Interviewer: The target is a DUF1659 domain-containing protein from Clostridium, with this sequence: MAVNKIAESASFSIEVRKGTDSLGNPTYSKKSFSNVKDGADPEKVLAVANAVKSVLSDETRNVYMTVSDQLVQA

The starting antibody Fv, numbered sequentially along each chain, is: VH: QVQLVQSGAEVKKPGASVKVSCKASGYTFTGYRINWMRQAPGQGLEWMGWINAGTGSTTYADKFQGRVTFTLDTSISTAYMELSRLRSDDTAVYYCARESDLFEPIAYWGQGTLVTVSS VL: DVVMTQSPLSLPVTLGQPASISCRSSQSLDENTYKFLLHWYLQKPGQSPQLLIYLIFLRASGVPDRFSGSGSGTDFTLKISRVEAEDVGVYYCMQELGTSYTFGQGTKLEIK

The two are predicted to dock like this:
Amino acid sequence: MAVNKIAESASFSIEVRKGTDSLGNPTYSKKSFSNVKDGADPEKVLAVANAVKSVLSDETRNVYMTVSDQLVQA
Amino acid sequence: QVQLVQSGAEVKKPGASVKVSCKASGYTFTGYRINWMRQAPGQGLEWMGWINAGTGSTTYADKFQGRVTFTLDTSISTAYMELSRLRSDDTAVYYCARESDLFEPIAYWGQGTLVTVSS
Amino acid sequence: DVVMTQSPLSLPVTLGQPASISCRSSQSLDENTYKFLLHWYLQKPGQSPQLLIYLIFLRASGVPDRFSGSGSGTDFTLKISRVEAEDVGVYYCMQELGTSYTFGQGTKLEIK
Repeated sequence: MAVNKIAESASFSIEVRKGTDSLGNPTYSKKSFSNVKDGADPEKVLAVANAVKSVLSDETRNVYMTVSDQLVQA
Repeated sequence: QVQLVQSGAEVKKPGASVKVSCKASGYTFTGYRINWMRQAPGQGLEWMGWINAGTGSTTYADKFQGRVTFTLDTSISTAYMELSRLRSDDTAVYYCARESDLFEPIAYWGQGTLVTVSS
Repeated sequence: DVVMTQSPLSLPVTLGQPASISCRSSQSLDENTYKFLLHWYLQKPGQSPQLLIYLIFLRASGVPDRFSGSGSGTDFTLKISRVEAEDVGVYYCMQELGTSYTFGQGTKLEIK
């Protein structure tokens, strides 16, 4: 019984500094940008993410790309 | 280059239907969604929904659910929007538009089609 | 449904002066449930709309650097640092939420 992946959605997110926890460690939240086209080149996605980071005033950290696929039985 | 060319203006009576065509060129038609918008005279833009030209999947704005149907003829790279049970307040310029390659949402617009609904 | 409210609805500006257009969403979308995308379009007289700013901040290809976008939460702003005659038209913000899109009602920019 074959199982296929069908692309459903993609997004990227940037970790943005939001504050400090009770132990003095920095905390981050994600600012997410949906509608990344299915099969988008990660290098181009990162280039767009870096352009966004360059205009944000808060400290930023990692960039993530999130992909959601539907699993279906052939 | 990407180009979307729409069918010509239409005059309809209340209760009729209209079908607007949107012929695409300059890209692989089945790789993108086509959005439909309208703009009543002197008013702002209103999103009606989209169709995925590759899968045929559709999303309709709630306001138009049940009255609008999007279809395709992929053999001629053409999308269609049909609006039924027309009312005078459906008088508007109707636009098709293609999504961008990466992150830009709606980037390539047709020239618009005026649909006039009058008794 | 999300409502996008623009202000002002009419914006007369002297050539060479700055202009600012705001767009407010009825929902805060950046923390809770859906990924938030906000874009700006310009419709020049007699033309189809054209993409101006995407992802809140980024200029579309060919858009001059006198245009800039900013904002977060529910409040977003388009700025023109120095208005030129070619900037006349109606400006729309547009929000993507899930599979739906919502336009603001538009801001008509005119040279006074």

Designer: All the structures and effects here are computed predictions, and none has been checked by experiment.

Interviewer: Light F57, in CDR-L2, rests against target V52, V55 and L56. What does F57L do?

Designer: It is predicted to be neutral, so the starting design remains our template. Leucine keeps only the V55 contact, which suggests that a smaller hydrophobic side chain is enough here.

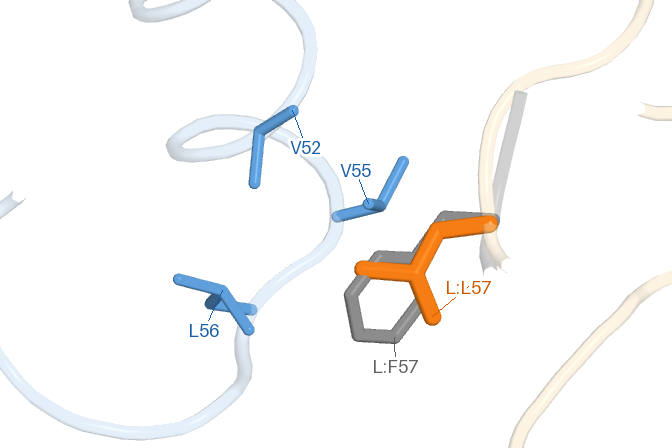
Light F57L is shown with the old side chain in gray, the new one in orange, and target V52, V55 and L56 in blue. Here and below, any dashes link polar atoms that lie close in one sampled model; a bond that most other predictions lack is treated as absent in the text.

Interviewer: Its neighbor, light L58, touches A51 and V52 on a target helix. What about L58M?

Designer: Predicted affinity falls, and leucine stays. The variant has no reliable modelled pose, but flexible methionine may fit the helix less neatly than branched leucine.

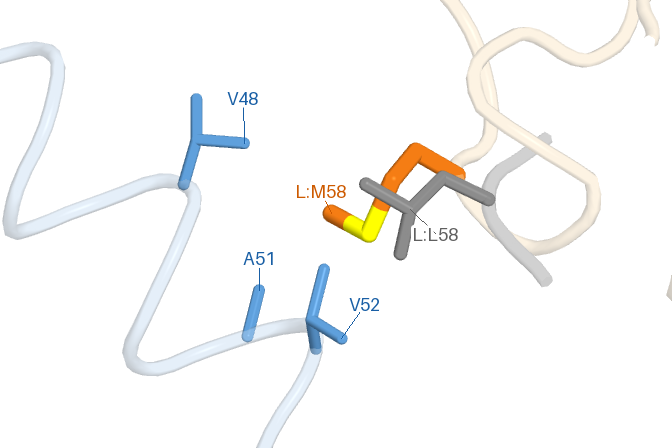
Light L58M is shown with target V48, A51 and V52.

Interviewer: Back at light F57, against target V52, V55 and L56, how does F57D fare?

Designer: It is predicted to be deleterious and is dropped. The antibody cannot be placed with confidence. Unlike leucine, aspartate would bring a charge to a nonpolar patch, probably giving up water without finding a partner.

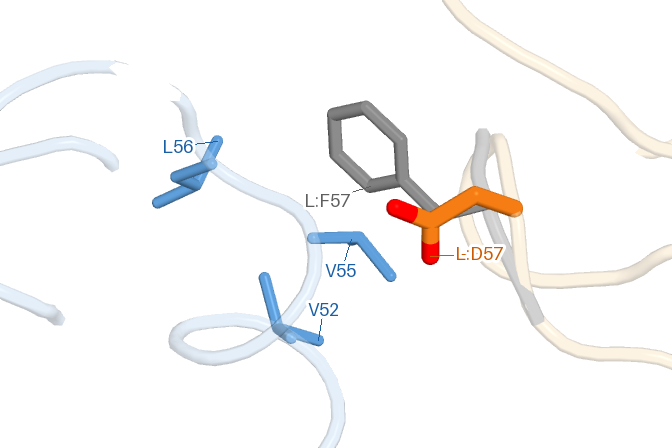
Light F57D is shown with target V52, V55 and L56.

Interviewer: Heavy F103, in CDR-H3, lies against target F12, V36 and V48. What happens with F103V?

Designer: Predicted affinity falls, so phenylalanine stays. No dependable pose emerges. Valine is hydrophobic too, but probably too short to span residues from a target strand, loop and helix.

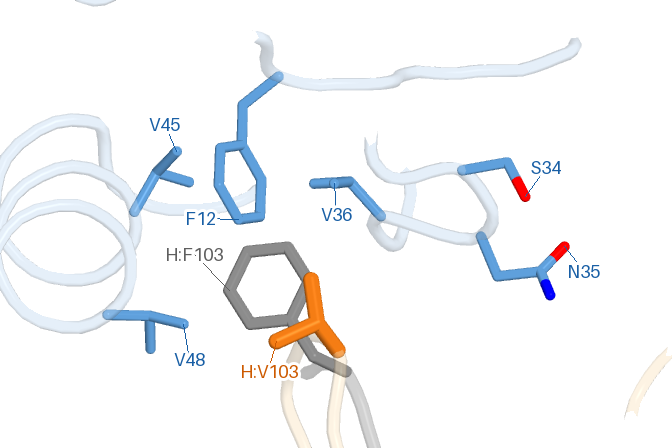
Heavy F103V is shown with target residues including F12, V36 and V48.

Interviewer: Heavy R33 has no steady target contact, light L37 touches target F33 and S34, and light L55 also meets F33. What about combining heavy R33G, light L37E and light L55F?

Designer: The combination is predicted to be deleterious, and none of it is kept. Its placement is uncertain. Added charge or bulk near target F33 could be responsible, but the mutations cannot be judged separately.

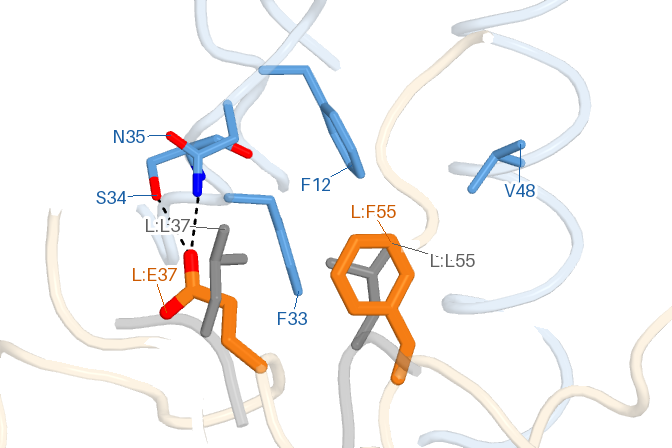
Light L37E and L55F are shown with target residues including F12, F33 and S34.

Interviewer: And light L55E alone, replacing that CDR-L2 leucine beside target F33?

Designer: Predicted affinity falls, and the template is unchanged. There is no trustworthy pose to inspect, though a carboxylate is likely a poor substitute for leucine against an aromatic ring.

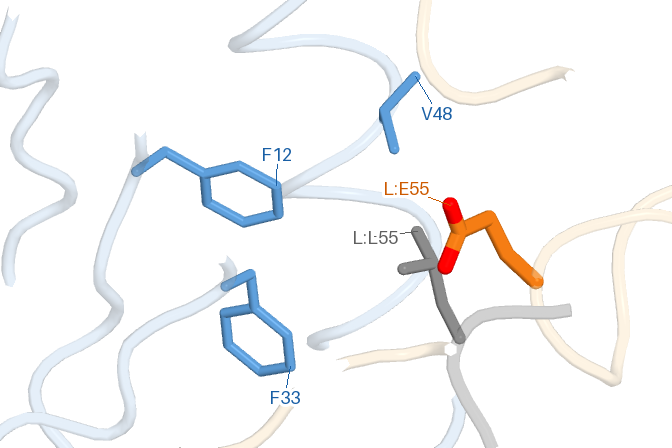
Light L55E is shown with target F12, F33 and V48.

Interviewer: Light K35, in CDR-L1, only grazes target S32 and S34. What does K35G do?

Designer: It is predicted to be deleterious, so lysine stays. The pose becomes uncertain, which such faint contacts hardly explain. Glycine may loosen the loop that holds neighboring residues against the target.

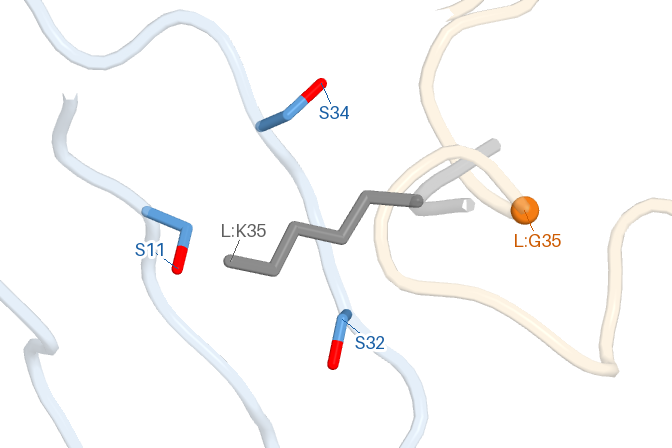
Light K35G is shown with target S11, S32 and S34.

Interviewer: In the same loop, light L37 sits against target F33 and S34. How about L37N?

Designer: Predicted affinity rises, and this variant becomes the template. Asparagine keeps both contacts and adds a hydrogen bond to the backbone of target S34. Its amide probably satisfies a polar group on the strand that leucine could only cover.

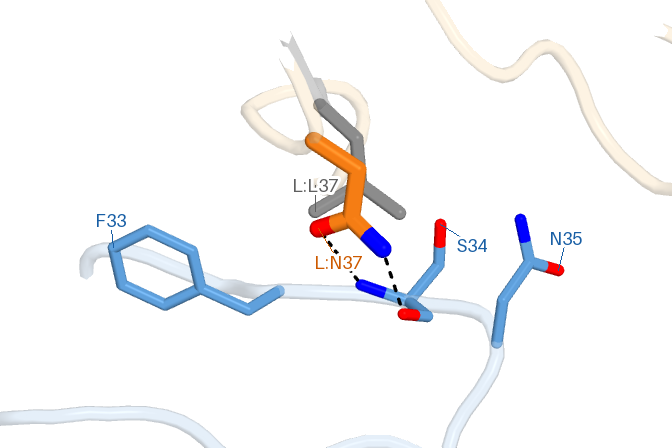
Light L37N is shown with target F33, S34 and N35.

Interviewer: Heavy Y32 leans on target K37, heavy D101 brushes it, and light N37 now bonds to target S34. What about heavy Y32W and D101Y with light N37A?

Designer: Together they are predicted to be deleterious and are discarded. No convincing pose is found. Alanine cannot make asparagine's hydrogen bond, and the larger rings might crowd target K37, but the cause is not isolated.

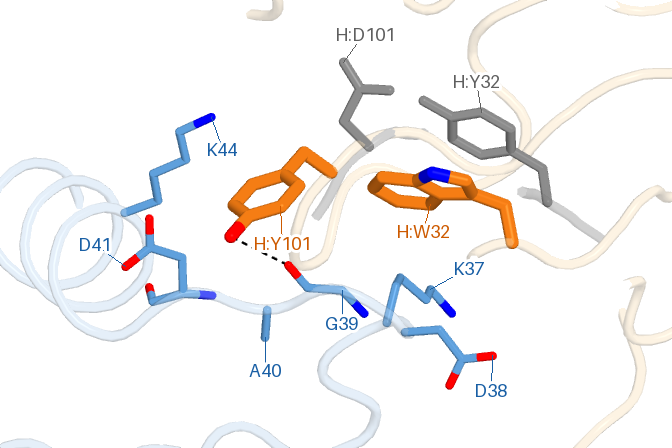
Heavy D101Y and Y32W are shown with target residues including K37, D38 and K44.

Interviewer: Light E96, in CDR-L3, touches target N35 and hydrogen-bonds to it. What does E96Q do?

Designer: Predicted affinity is about the same, and the template keeps glutamate. Glutamine still touches N35 but loses the hydrogen bond, so that bond appears to contribute little.

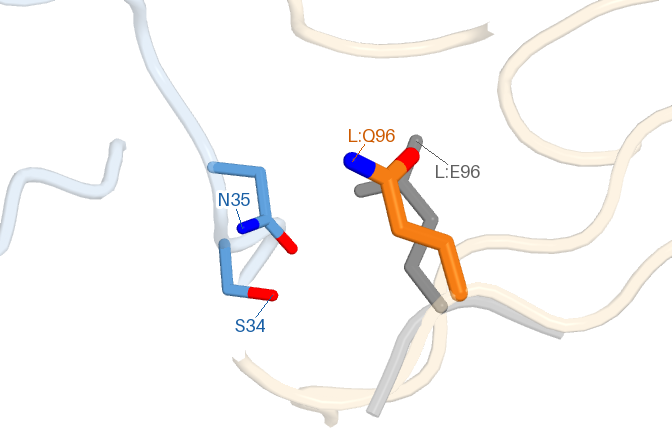
Light E96Q is shown with target S34 and N35.

Interviewer: Heavy E104, in CDR-H3, makes no lasting contact with the target. What about E104K?

Designer: This mutation is predicted to be beneficial and joins the template. The residue now lies against target N35 and K37, and its backbone hydrogen-bonds to that of N35. Such a bond needs no positive charge, so replacing glutamate may simply let the loop settle closer.

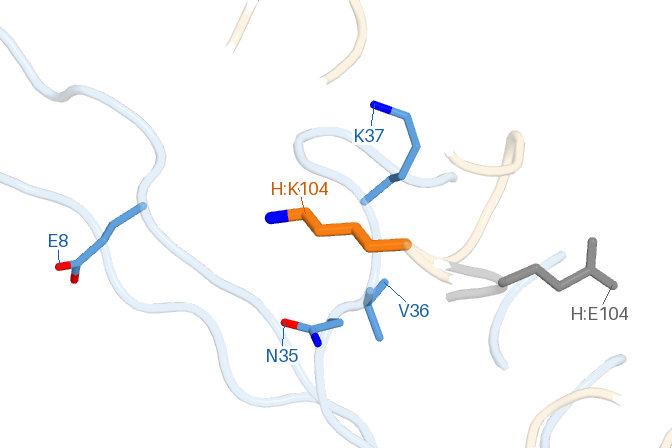
Heavy E104K is shown with target E8, N35, V36 and K37.

Interviewer: Heavy G31, in CDR-H1, hydrogen-bonds through its backbone to target K37. How does G31D fare?

Designer: Predicted affinity falls, so glycine stays. The bond survives and heavy K104 gains a salt bridge to target D38, but heavy E99 loses its packing against target K37. The disturbance around that lysine may outweigh the new charge pair.

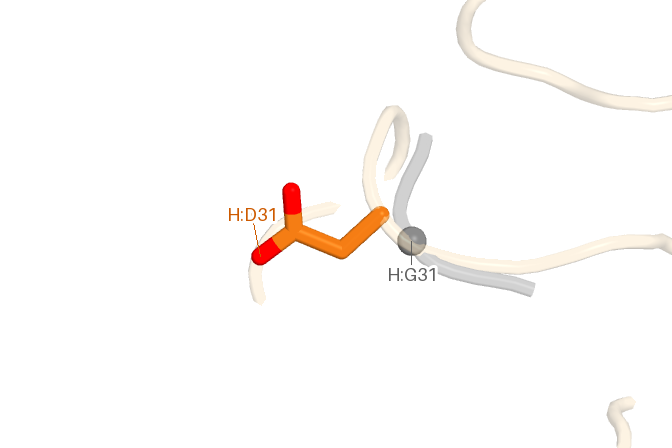
Heavy G31D is shown, with no target residue near enough to draw.

Interviewer: Heavy L102 touches target K44 and shares a backbone hydrogen bond with target K37. Light Y54, in the framework, skims target V48, and light Y101 skims target N35. What about heavy L102Y with light Y54F and Y101L?

Designer: Predicted affinity falls sharply, and the template stands. Heavy Y102 keeps leucine's contacts, both faint light-chain contacts disappear, and heavy K104 again pairs with target D38. These changes do not explain so large a loss, and no single mutation can be blamed.

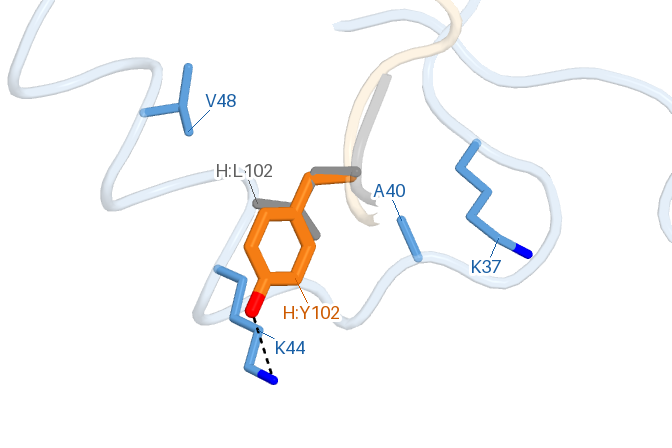
Heavy L102Y is shown with target K37, A40, K44 and V48.

Interviewer: Returning to light L58, against target A51 and V52, what does L58I do?

Designer: It is predicted to be deleterious and is not kept. Isoleucine touches the same residues, so the contacts offer no explanation. Taken with the methionine result, this suggests that leucine's particular shape matters.

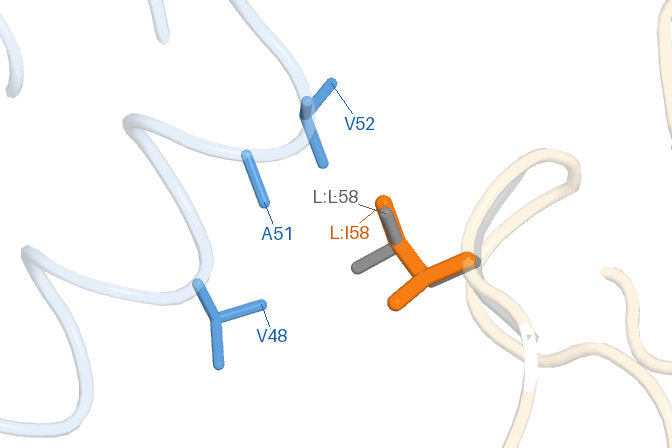
Light L58I is shown with target V48, A51 and V52.

Interviewer: Heavy K104 lies along target N35 and K37, while heavy T55 and P105 have no stable target contacts. What about heavy T55S, K104Y and P105I together?

Designer: Predicted affinity rises, and all three enter the template. Tyrosine keeps lysine's contacts, including the backbone bond, while also reaching target V36 and hydrogen-bonding to the backbone of target D38. Heavy S55 and I105 still make no steady contact. The tyrosine's broad ring and hydroxyl offer a plausible explanation, but replacing proline could also reshape the loop, so the credit belongs to the set.

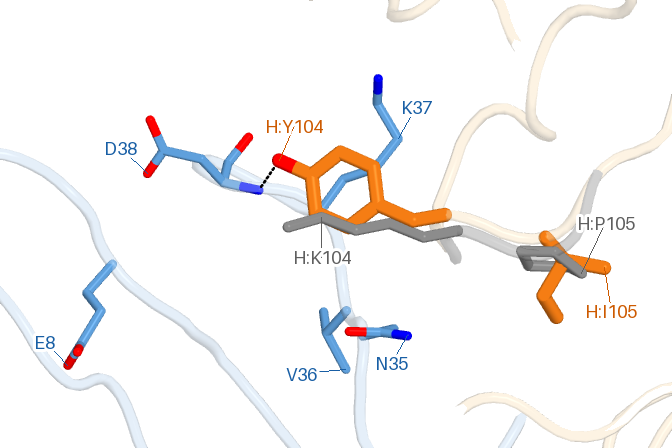
Heavy K104Y and P105I are shown with target E8, N35, V36, K37 and D38.

Interviewer: Light T99, in CDR-L3, has no consistent target contact. What happens with T99D?

Designer: It is predicted to be neutral, so threonine stays. Aspartate does not engage the target either. Light F57 picks up a contact with target F33, without evident benefit.

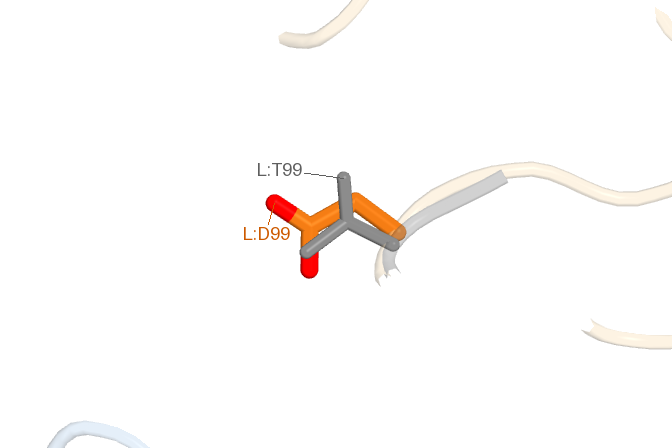
Light T99D is shown, with no target residue near enough to draw.

Interviewer: Which design comes out best overall?

Designer: The template carrying light L37N and heavy T55S, E104Y and P105I, with position 104 having passed through lysine. It has a confidently modelled interface and is predicted to be far better than the start. Its sequence is: VH: QVQLVQSGAEVKKPGASVKVSCKASGYTFTGYRINWMRQAPGQGLEWMGWINAGSGSTTYADKFQGRVTFTLDTSISTAYMELSRLRSDDTAVYYCARESDLFYIIAYWGQGTLVTVSS VL: DVVMTQSPLSLPVTLGQPASISCRSSQSLDENTYKFNLHWYLQKPGQSPQLLIYLIFLRASGVPDRFSGSGSGTDFTLKISRVEAEDVGVYYCMQELGTSYTFGQGTKLEIK

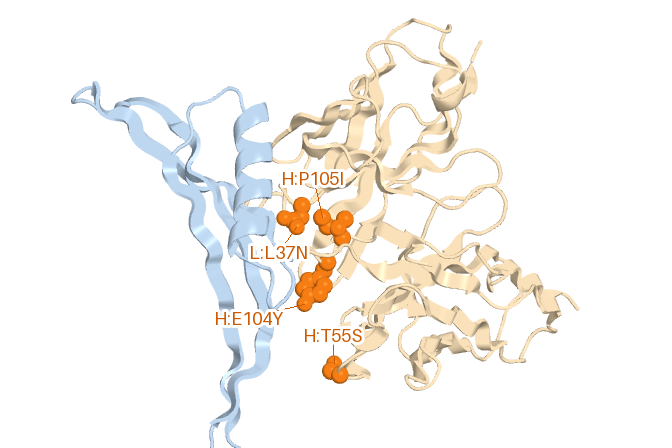
The final complex is shown with the target in pale blue, the binder in pale orange, and side chains that differ from the start as orange spheres.

Interviewer: What does this target want from a binder?

Designer: The predictions favor well-fitted hydrophobic side chains over its nonpolar surface. That means a large ring at heavy 103 against target F12, V36 and V48, leucine at light 55 against target F12 and F33, and leucine at light 58 against target A51 and V52. Light 57 accepts phenylalanine or leucine.

They also favor hydrogen bonds to the target backbone from S34 to D38. Asparagine at light 37 supplies one, as do the backbones of heavy L102 and Y104 and the side chain of that tyrosine, which appears only alongside heavy S55 and I105. Target K37 is held by heavy G31, Y32 and a salt bridge from heavy E99, whereas the hydrogen bond from light E96 seems dispensable.

The predictions argue against acidic residues at light 55 or 57, shrinking heavy 103 to valine, methionine or isoleucine at light 58, glycine at light 35, and aspartate at heavy 31.